A leucine on one of the β-strands of ACR, a protein from Varibaculum, marks the middle of the site considered here. A valine lies two places along the same strand, and the neighbouring strands add mostly polar side chains, among them serine, threonine, glutamine and asparagine. The binder is a nanobody of 121 residues.

Target sequence: MKQVKKATIPLELTGLGSSEGDSKTWQLQVTLPKAIGTEDMAVPAGQSLELQLLAVAISEGVSLSVNGAARAEGKCVRCLQPLEKSLDFSLSRVYYYPEELAHLLNEVSDDSSVYADLDEAYQVQPDSRLDLEPLLIDAIVPQIPYSVLCSPDCPGLCPECGIMLAKAEAGHHHEKIDPRWSVLANLFDEQEKKDE

Starting nanobody sequence: QVQLVESGGGLVQAGGSLRLSCAASGFTVTNNLMAWYRQAPGKEREWVAAILPGGDITRYADSVKGRFTISRDNAKNTVYLQMNSLKPEDTAVYYCNVKVWEGFPPGDQYWGQGTQVTVSA

Co-folded model of the target and the binder:
Amino acid sequence: MKQVKKATIPLELTGLGSSEGDSKTWQLQVTLPKAIGTEDMAVPAGQSLELQLLAVAISEGVSLSVNGAARAEGKCVRCLQPLEKSLDFSLSRVYYYPEELAHLLNEVSDDSSVYADLDEAYQVQPDSRLDLEPLLIDAIVPQIPYSVLCSPDCPGLCPECGIMLAKAEAGHHHEKIDPRWSVLANLFDEQEKKDE
Amino acid sequence: QVQLVESGGGLVQAGGSLRLSCAASGFTVTNNLMAWYRQAPGKEREWVAAILPGGDITRYADSVKGRFTISRDNAKNTVYLQMNSLKPEDTAVYYCNVKVWEGFPPGDQYWGQGTQVTVSA
């Protein structure tokens, strides 16, 4: 017996009819068990997402559509300032019945051109559940910017001292600094905050 | 207010073609499950075709596969049914249907008034 991975974020198909074209909708709040995102920005674990879902029964499985929004957290890749981004996402995918997926995988062995990248994660589980996790990953990750920036024009950090160039005074530059003075530069930054 | 208005029905000879239109208001056709149904005299309403949200997935009843095409025009917020190679048994009132799923709670189905298609021998 091939073991199917238990759903990380299960959706019960109770109330979805078996006739082709039957449909069901949900409005659910789902708490993420794991962060979803990239190294630079992710929707953190523990965030509650409000999802709108539509399932449509088709001959090979269930077509599942999702709409939602999430708040991703990360740091600007140029200046390293923390930032958040609201992500809206929408995606539809077919979850295959196990017998249909098995047939499709056998066809890929004999004819690899059409179904070479079937994802077994998109499978209707034996207890009539779907795992929302792969759908949410595929919906959310593409909404994360390739370059995570606090602004389109972020000048980044000074490579010598690490100051944010957006906050640096005009004409900022460096000459070689005696190492003994680098500690004092940090102290001057702390002195500014004390007067507030 | 959800509203669906069908048009394009009429009398056509067998083998002919018709294009039905369903103009929608109160929701977008892009993100909702849109379908066509038909009802012949003395028969139950039957599903004909559907177009799913989020792409170009379409499904058809066996009786119309290869002859009918469902499509949508997002700019006009309109769904079409192109009917080719019409047969007398295609004679029916054709209804546009939507299951609204955006803006939960669970969506109602909405129906148009219907448009008559008559296919003569």

Residues are numbered sequentially along each chain, without an antibody numbering scheme. All structures here are predictions, and every change in binding is computed from them rather than measured.

In the starting complex, the nanobody's L33 in CDR1 and L52 in CDR2 rest against the target's V56. Also in CDR2, P53 lies on the central leucine, L54, and its backbone hydrogen-bonds to the target's S92, while R59 reaches the target's E20, I58 and E60. CDR3 contributes K99, W101, E102 and F104, which meet the target from S23 and Q27 across to N67. Each mutant is compared with the parent sequence, meaning the best design up to that point.

The L33E mutation in CDR1 is predicted to impair binding. Leucine makes a nonpolar contact with the target's V56, whereas the glutamate mutant cannot be placed on the target with confidence, so its contacts are unknown. A carboxylate beside a valine would give up water without gaining a partner, which may contribute to the loss.

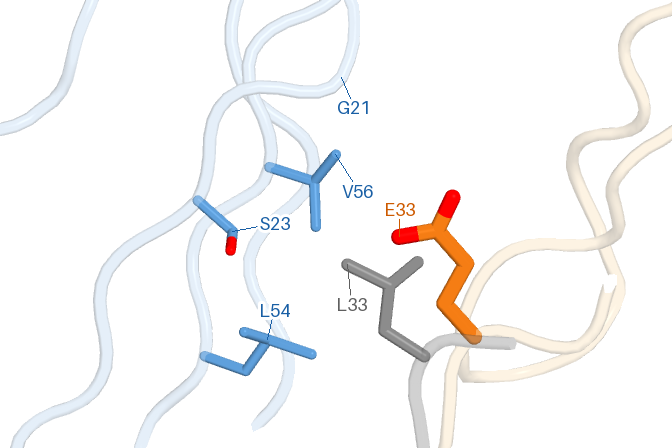
L33E near the target's G21, S23, L54 and V56, with the old side chain in gray, the new one in orange and target residues in blue. The close-ups each come from a single predicted structure, whose polar contacts are dashed; the text follows the consensus of the predictions, so the two can differ.

W101I, in CDR3, gives a predicted loss. The tryptophan spreads across several target strands, touching T25, Q52, L53, L54, S65, V66 and N67. With isoleucine, no reliable binding geometry emerges. A short, branched side chain presumably cannot cover the area that a flat indole ring does.

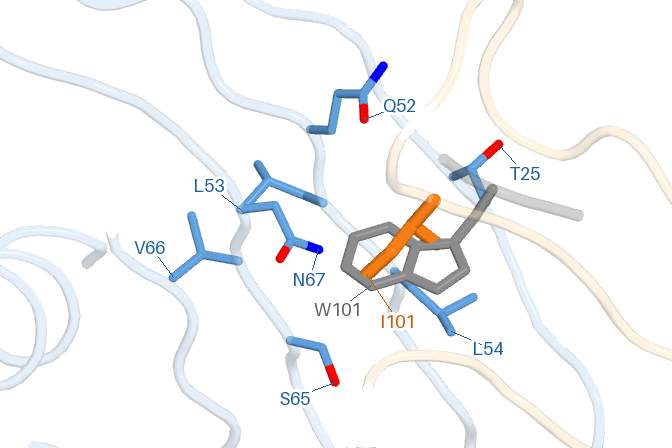
W101I among the target's T25, Q52, L53, L54, S65, V66 and N67.

Predicted binding is weaker with L33M. Methionine keeps the nonpolar character of the leucine that meets the target's V56, yet the position of this mutant on the target is uncertain. The result suggests that shape matters here as well as polarity, since methionine is longer, unbranched and more flexible.

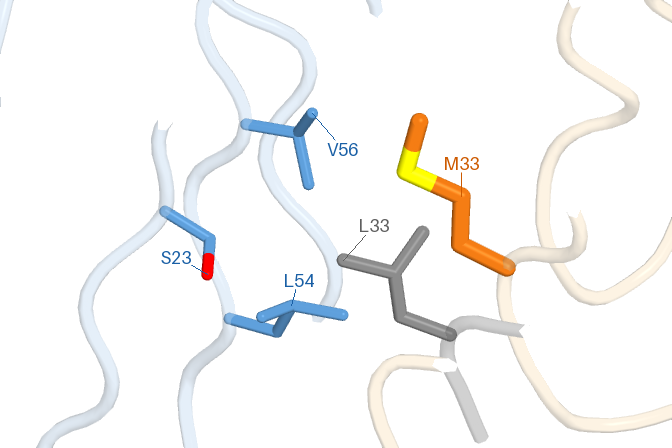
L33M beside the target's S23, L54 and V56.

L33R is predicted to destabilize the complex. The leucine contact with the target's V56 gives way to an arrangement too uncertain to interpret. Arginine fares poorly just as glutamate does, so the sign of the charge is unlikely to be the issue. Both may simply be poor substitutes for a compact hydrocarbon.

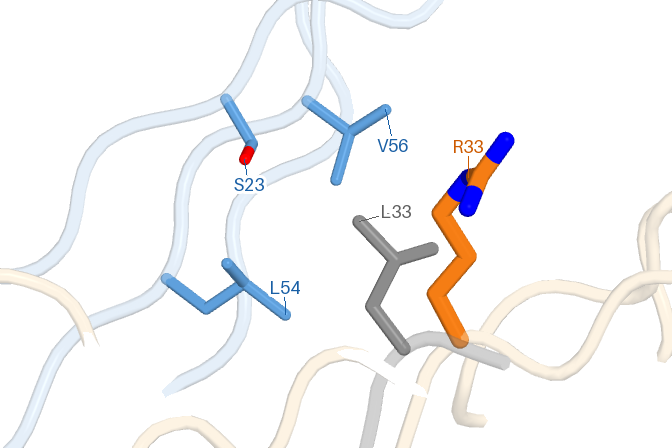
L33R with the target's S23, L54 and V56.

For P106K in CDR3, the outcome is a predicted loss. The proline only grazes the target's T25, and the lysine mutant has no dependable placement. So light a contact does not explain the result. The loss of proline's backbone restraint, the arrival of a long cationic side chain, or both could be responsible.

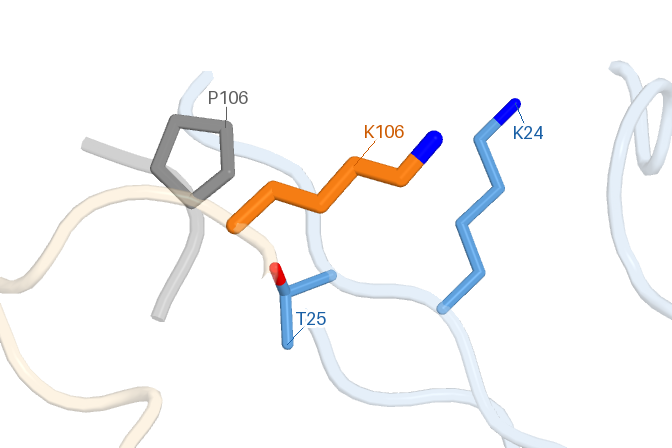
P106K near the target's K24 and T25.

The W101L mutant has weaker predicted binding. As with isoleucine, the broad tryptophan footprint around the target's L54 is not replaced by any well-defined interface. Two differently branched aliphatic residues have now fallen short, which points to the size and flatness of the ring as the useful properties. The parent sequence keeps W101.

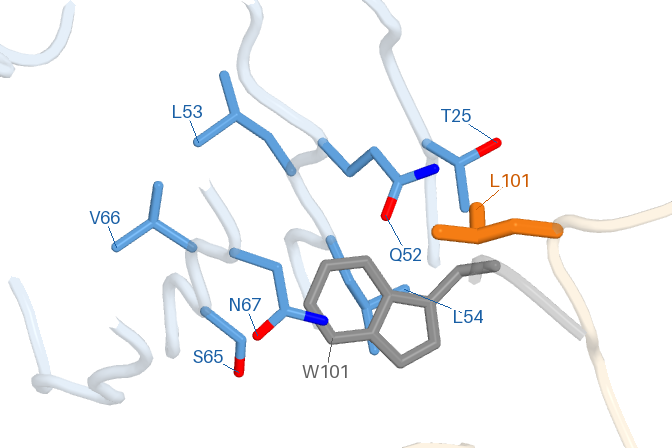
W101L, laid onto the earlier design's pose, among the target's T25, Q52, L53, L54, S65, V66 and N67.

K99Q, in CDR3, is predicted to impair binding. Lysine hydrogen-bonds to both the side chain and the backbone of the target's S23 and lies against T25. Glutamine can also donate hydrogen bonds, but it is shorter and neutral, and this mutant settles into no trustworthy pose. Reach or charge may matter, although the comparison cannot separate them. The parent sequence is still the starting design.

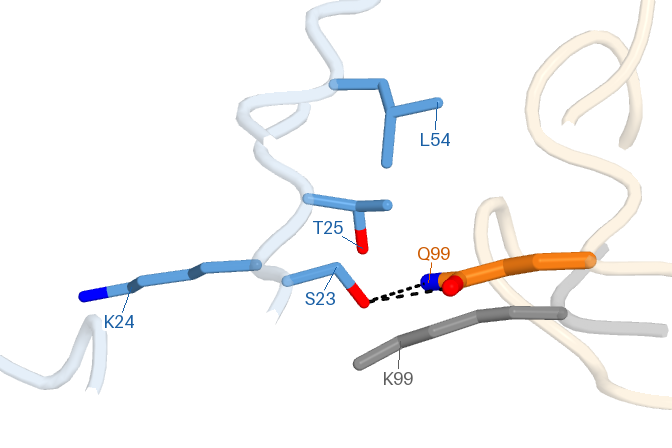
K99Q near the target's S23, K24, T25 and L54.

R59L, in CDR2, produces a large predicted gain. Arginine forms salt bridges with the target's E20 and E60 while leaning on I58. Leucine keeps only the I58 contact, and the nanobody's K99 also loses its hydrogen bond to the backbone of S23. The contacts alone therefore do not account for the gain. One plausible reading is that exposed salt bridges earn little in competition with water, while leucine suits the nonpolar I58 and has less flexibility to lose on binding. This mutant becomes the parent sequence.

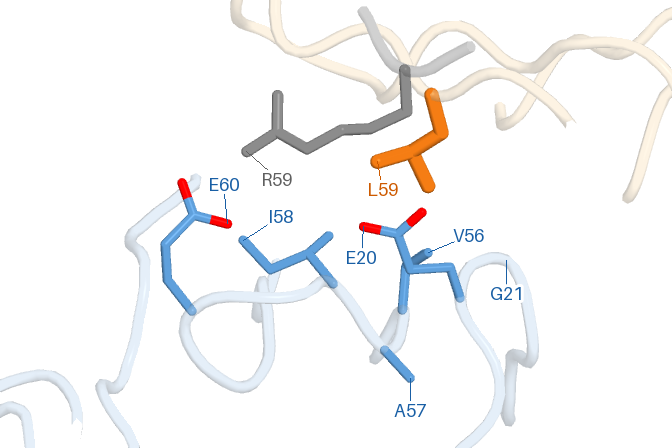
R59L with the target's E20, G21, V56, A57, I58 and E60.

G107P, in CDR3, leaves predicted binding about the same. Glycine and proline each just brush the target's T25. The loop appears to accept a much more restricted backbone here without drawing any benefit from it, and the mutation is not kept.

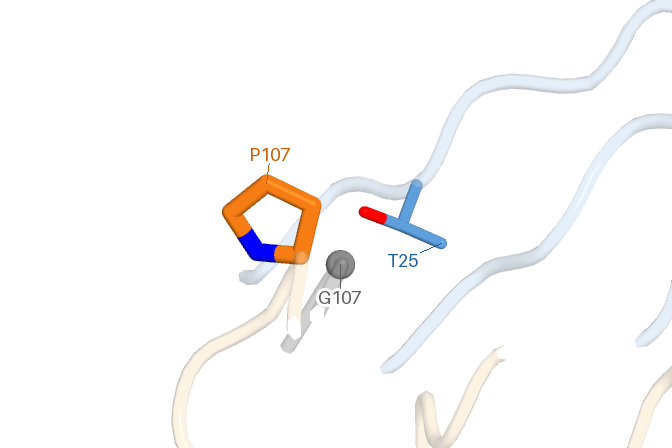
G107P beside the target's T25.

With G54S in CDR2, there is no appreciable predicted change. Glycine has no persistent contact with the target, whereas serine hydrogen-bonds to its S92. Elsewhere, the nanobody's E102 comes to rest on N67 and its P106 on T25. A hydrogen bond between surface hydroxyls often just replaces bonds to water, which may be why the added contacts bring no advantage. Glycine stays.

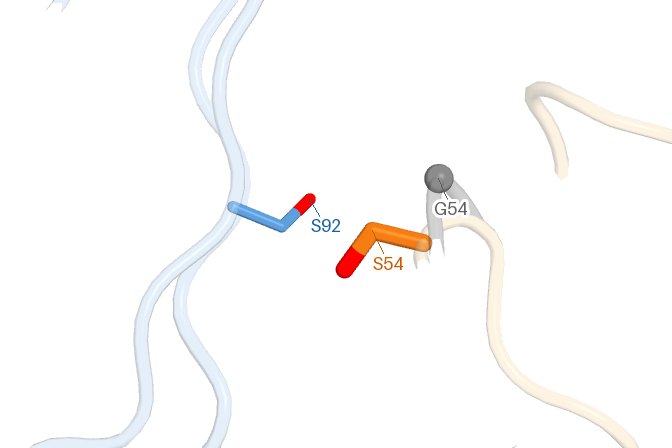
G54S next to the target's S92.

L33I is predicted to destabilize the complex severely. Leucine contacts the target's V56, while isoleucine contacts L54 instead. The two side chains are isomers, but isoleucine branches closer to the backbone and so puts its bulk in a different place. Together with the glutamate, methionine and arginine mutants, this suggests that position 33 depends on the particular fit of leucine against V56.

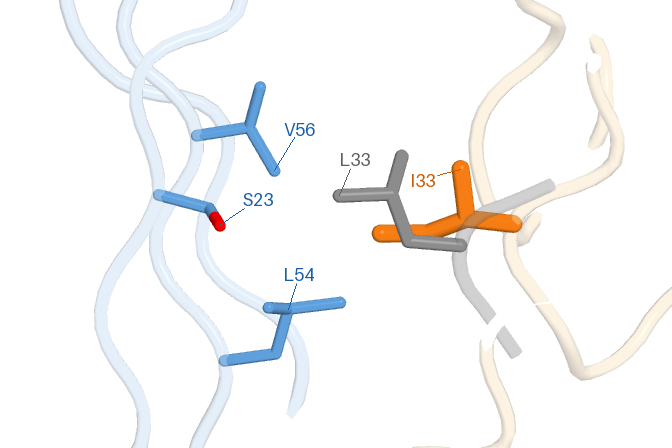
L33I with the target's S23, L54 and V56.

The CDR2 mutation P53D is predicted to be roughly neutral. Proline lies on the target's L54, and aspartate finds no lasting partner. The surrounding contacts shift: the nanobody's L52 leaves V56, its L59 picks up V56 and S63, and its I57 meets S92. These exchanges may offset one another, and the parent sequence retains proline.

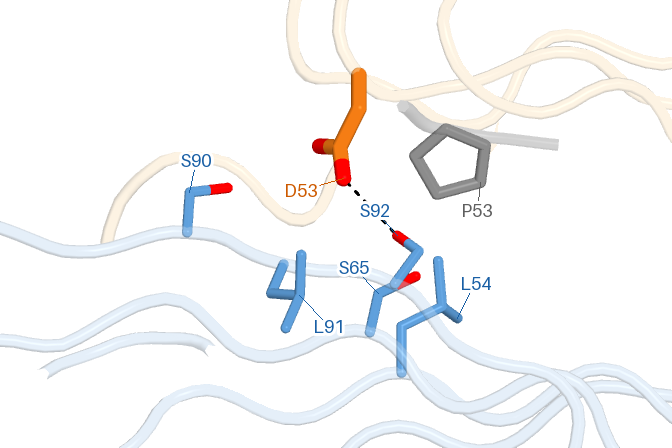
P53D near the target's L54, S65, S90, L91 and S92.

Predicted binding is essentially unchanged by P106T. In the current parent sequence, proline skims the target's T25 and Q27. Threonine sits more firmly on T25 and hydrogen-bonds to Q52, with no net benefit, and is not adopted. Proline is thus not indispensable, and the earlier loss may owe more to the length or charge of lysine, though that mutant had a different parent.

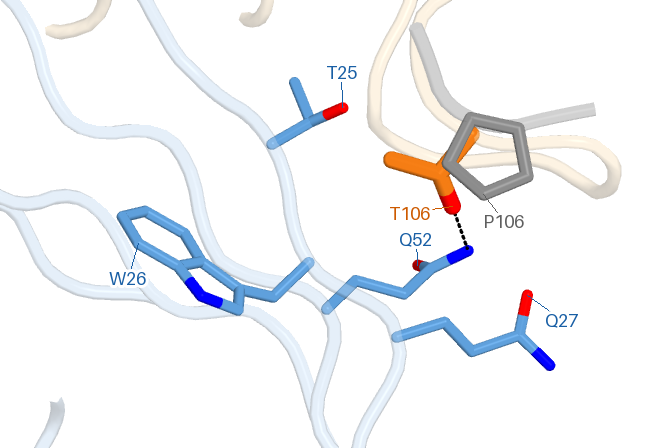
P106T with the target's T25, W26, Q27 and Q52.

G103L, in CDR3, makes little predicted difference. Leucine, like the glycine before it, has only a glancing contact with the target's Q52. The added hydrocarbon seems to find no surface to bury itself against, and the mutation is set aside.

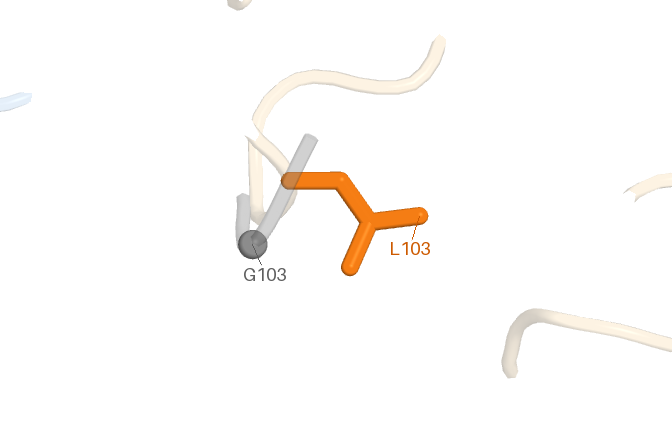
G103L, with no target residue close enough to be drawn.

The G55L mutation in CDR2 is predicted to improve binding. Glycine makes no steady contact, but leucine reaches the target's S92 and packs against it. Even a polar residue offers carbon atoms for close contact, and the new side chain probably extends the buried surface at this edge of the site. L55 joins L59 in the parent sequence.

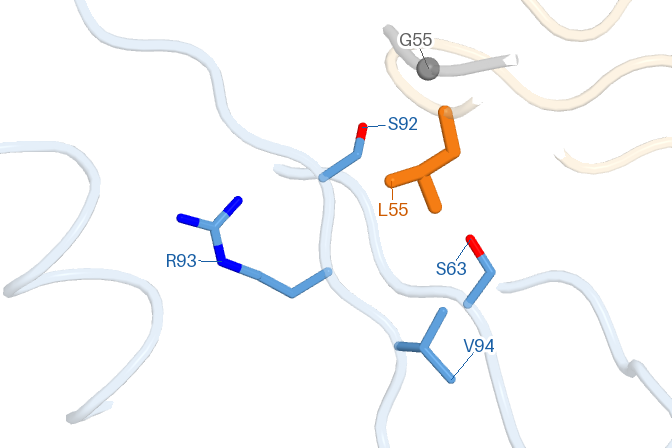
G55L beside the target's S63, S92, R93 and V94.

F104Y, in CDR3, yields neither a predicted gain nor a predicted loss of note. Phenylalanine rests on the target's Q27, while tyrosine loses that contact and only approaches Q52. The new hydroxyl forms no evident hydrogen bond, and the Q27 contact appears to be dispensable. Phenylalanine is retained.

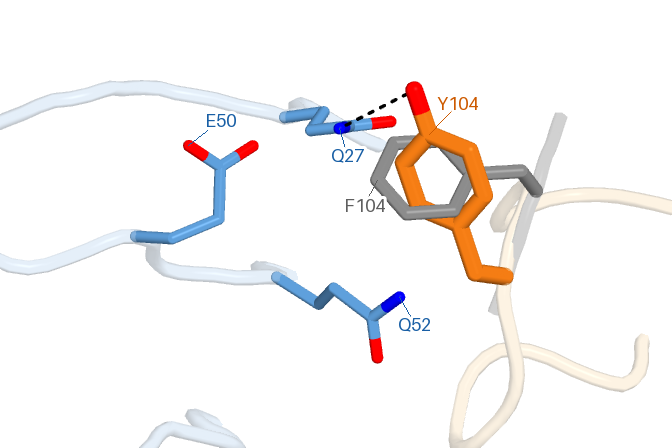
F104Y near the target's Q27, E50 and Q52.

E102V, also in CDR3, is predicted to stabilize the complex. Glutamate, which hydrogen-bonded to the target's N67 in the starting design, is by now only loosely in touch with Q52 and N67. Valine packs directly on N67, and the framework residue W47 gains a contact with the target's G21. Exchanging an underused charge for a compact nonpolar group may lower the cost of removing water, although the distant contact could also contribute. The mutation is carried forward.

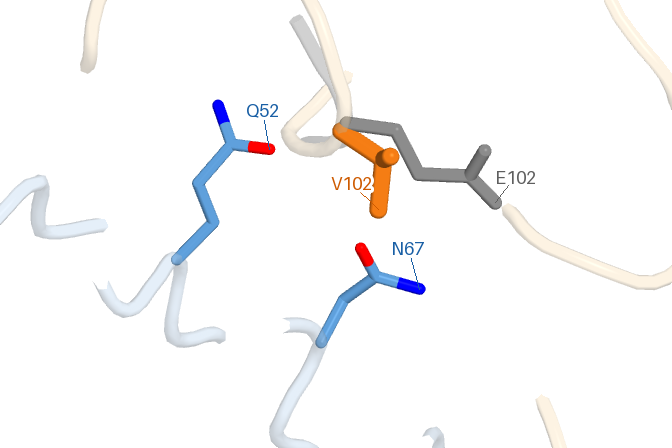
E102V with the target's Q52 and N67.

The best design overall combines R59L, G55L and E102V. Its predicted binding is far stronger than that of the starting nanobody, and its interface is modelled with confidence.

Final nanobody sequence: QVQLVESGGGLVQAGGSLRLSCAASGFTVTNNLMAWYRQAPGKEREWVAAILPGLDITLYADSVKGRFTISRDNAKNTVYLQMNSLKPEDTAVYYCNVKVWVGFPPGDQYWGQGTQVTVSA

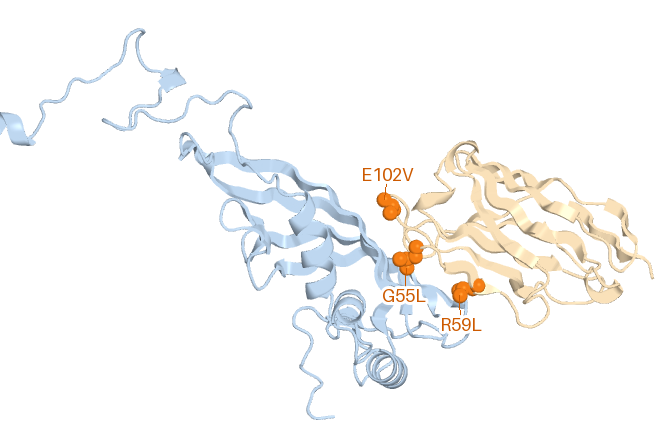
The whole final complex, with the target in pale blue, the nanobody in pale orange and the side chains that differ from the start as orange spheres.

In this complex, the nanobody's L33 touches both L54 and V56, with L52 and P53 alongside, and W101 keeps its broad footprint. CDR3 forms backbone hydrogen bonds from W101 and G103 to the target's Q52 and from G107 to T25, while P106 lies along T25, W26 and Q27. In the framework, W47 meets the target's E20 and G21, and K65 forms a salt bridge with E20.

For this target, the predictions favor a closely fitted nonpolar core: leucine at nanobody position 33 against V56, and the large ring of tryptophan at 101 across the strands around L54. They prefer lysine to glutamine at 99, beside the target's S23 and T25. Around that core they favor aliphatic side chains that actually reach the surface, namely leucine at 59 on I58, leucine at 55 on S92 and valine at 102 on N67. Positions 53, 54, 103, 104 and 107 each tolerate the one substitution tried, as 106 tolerates threonine, but the extra hydrogen bonds from 54 and 106 bring no predicted gain. The changes to avoid are charged or differently shaped residues at 33, smaller aliphatic residues at 101, lysine at 106, and a return to arginine at 59 for the sake of its salt bridges.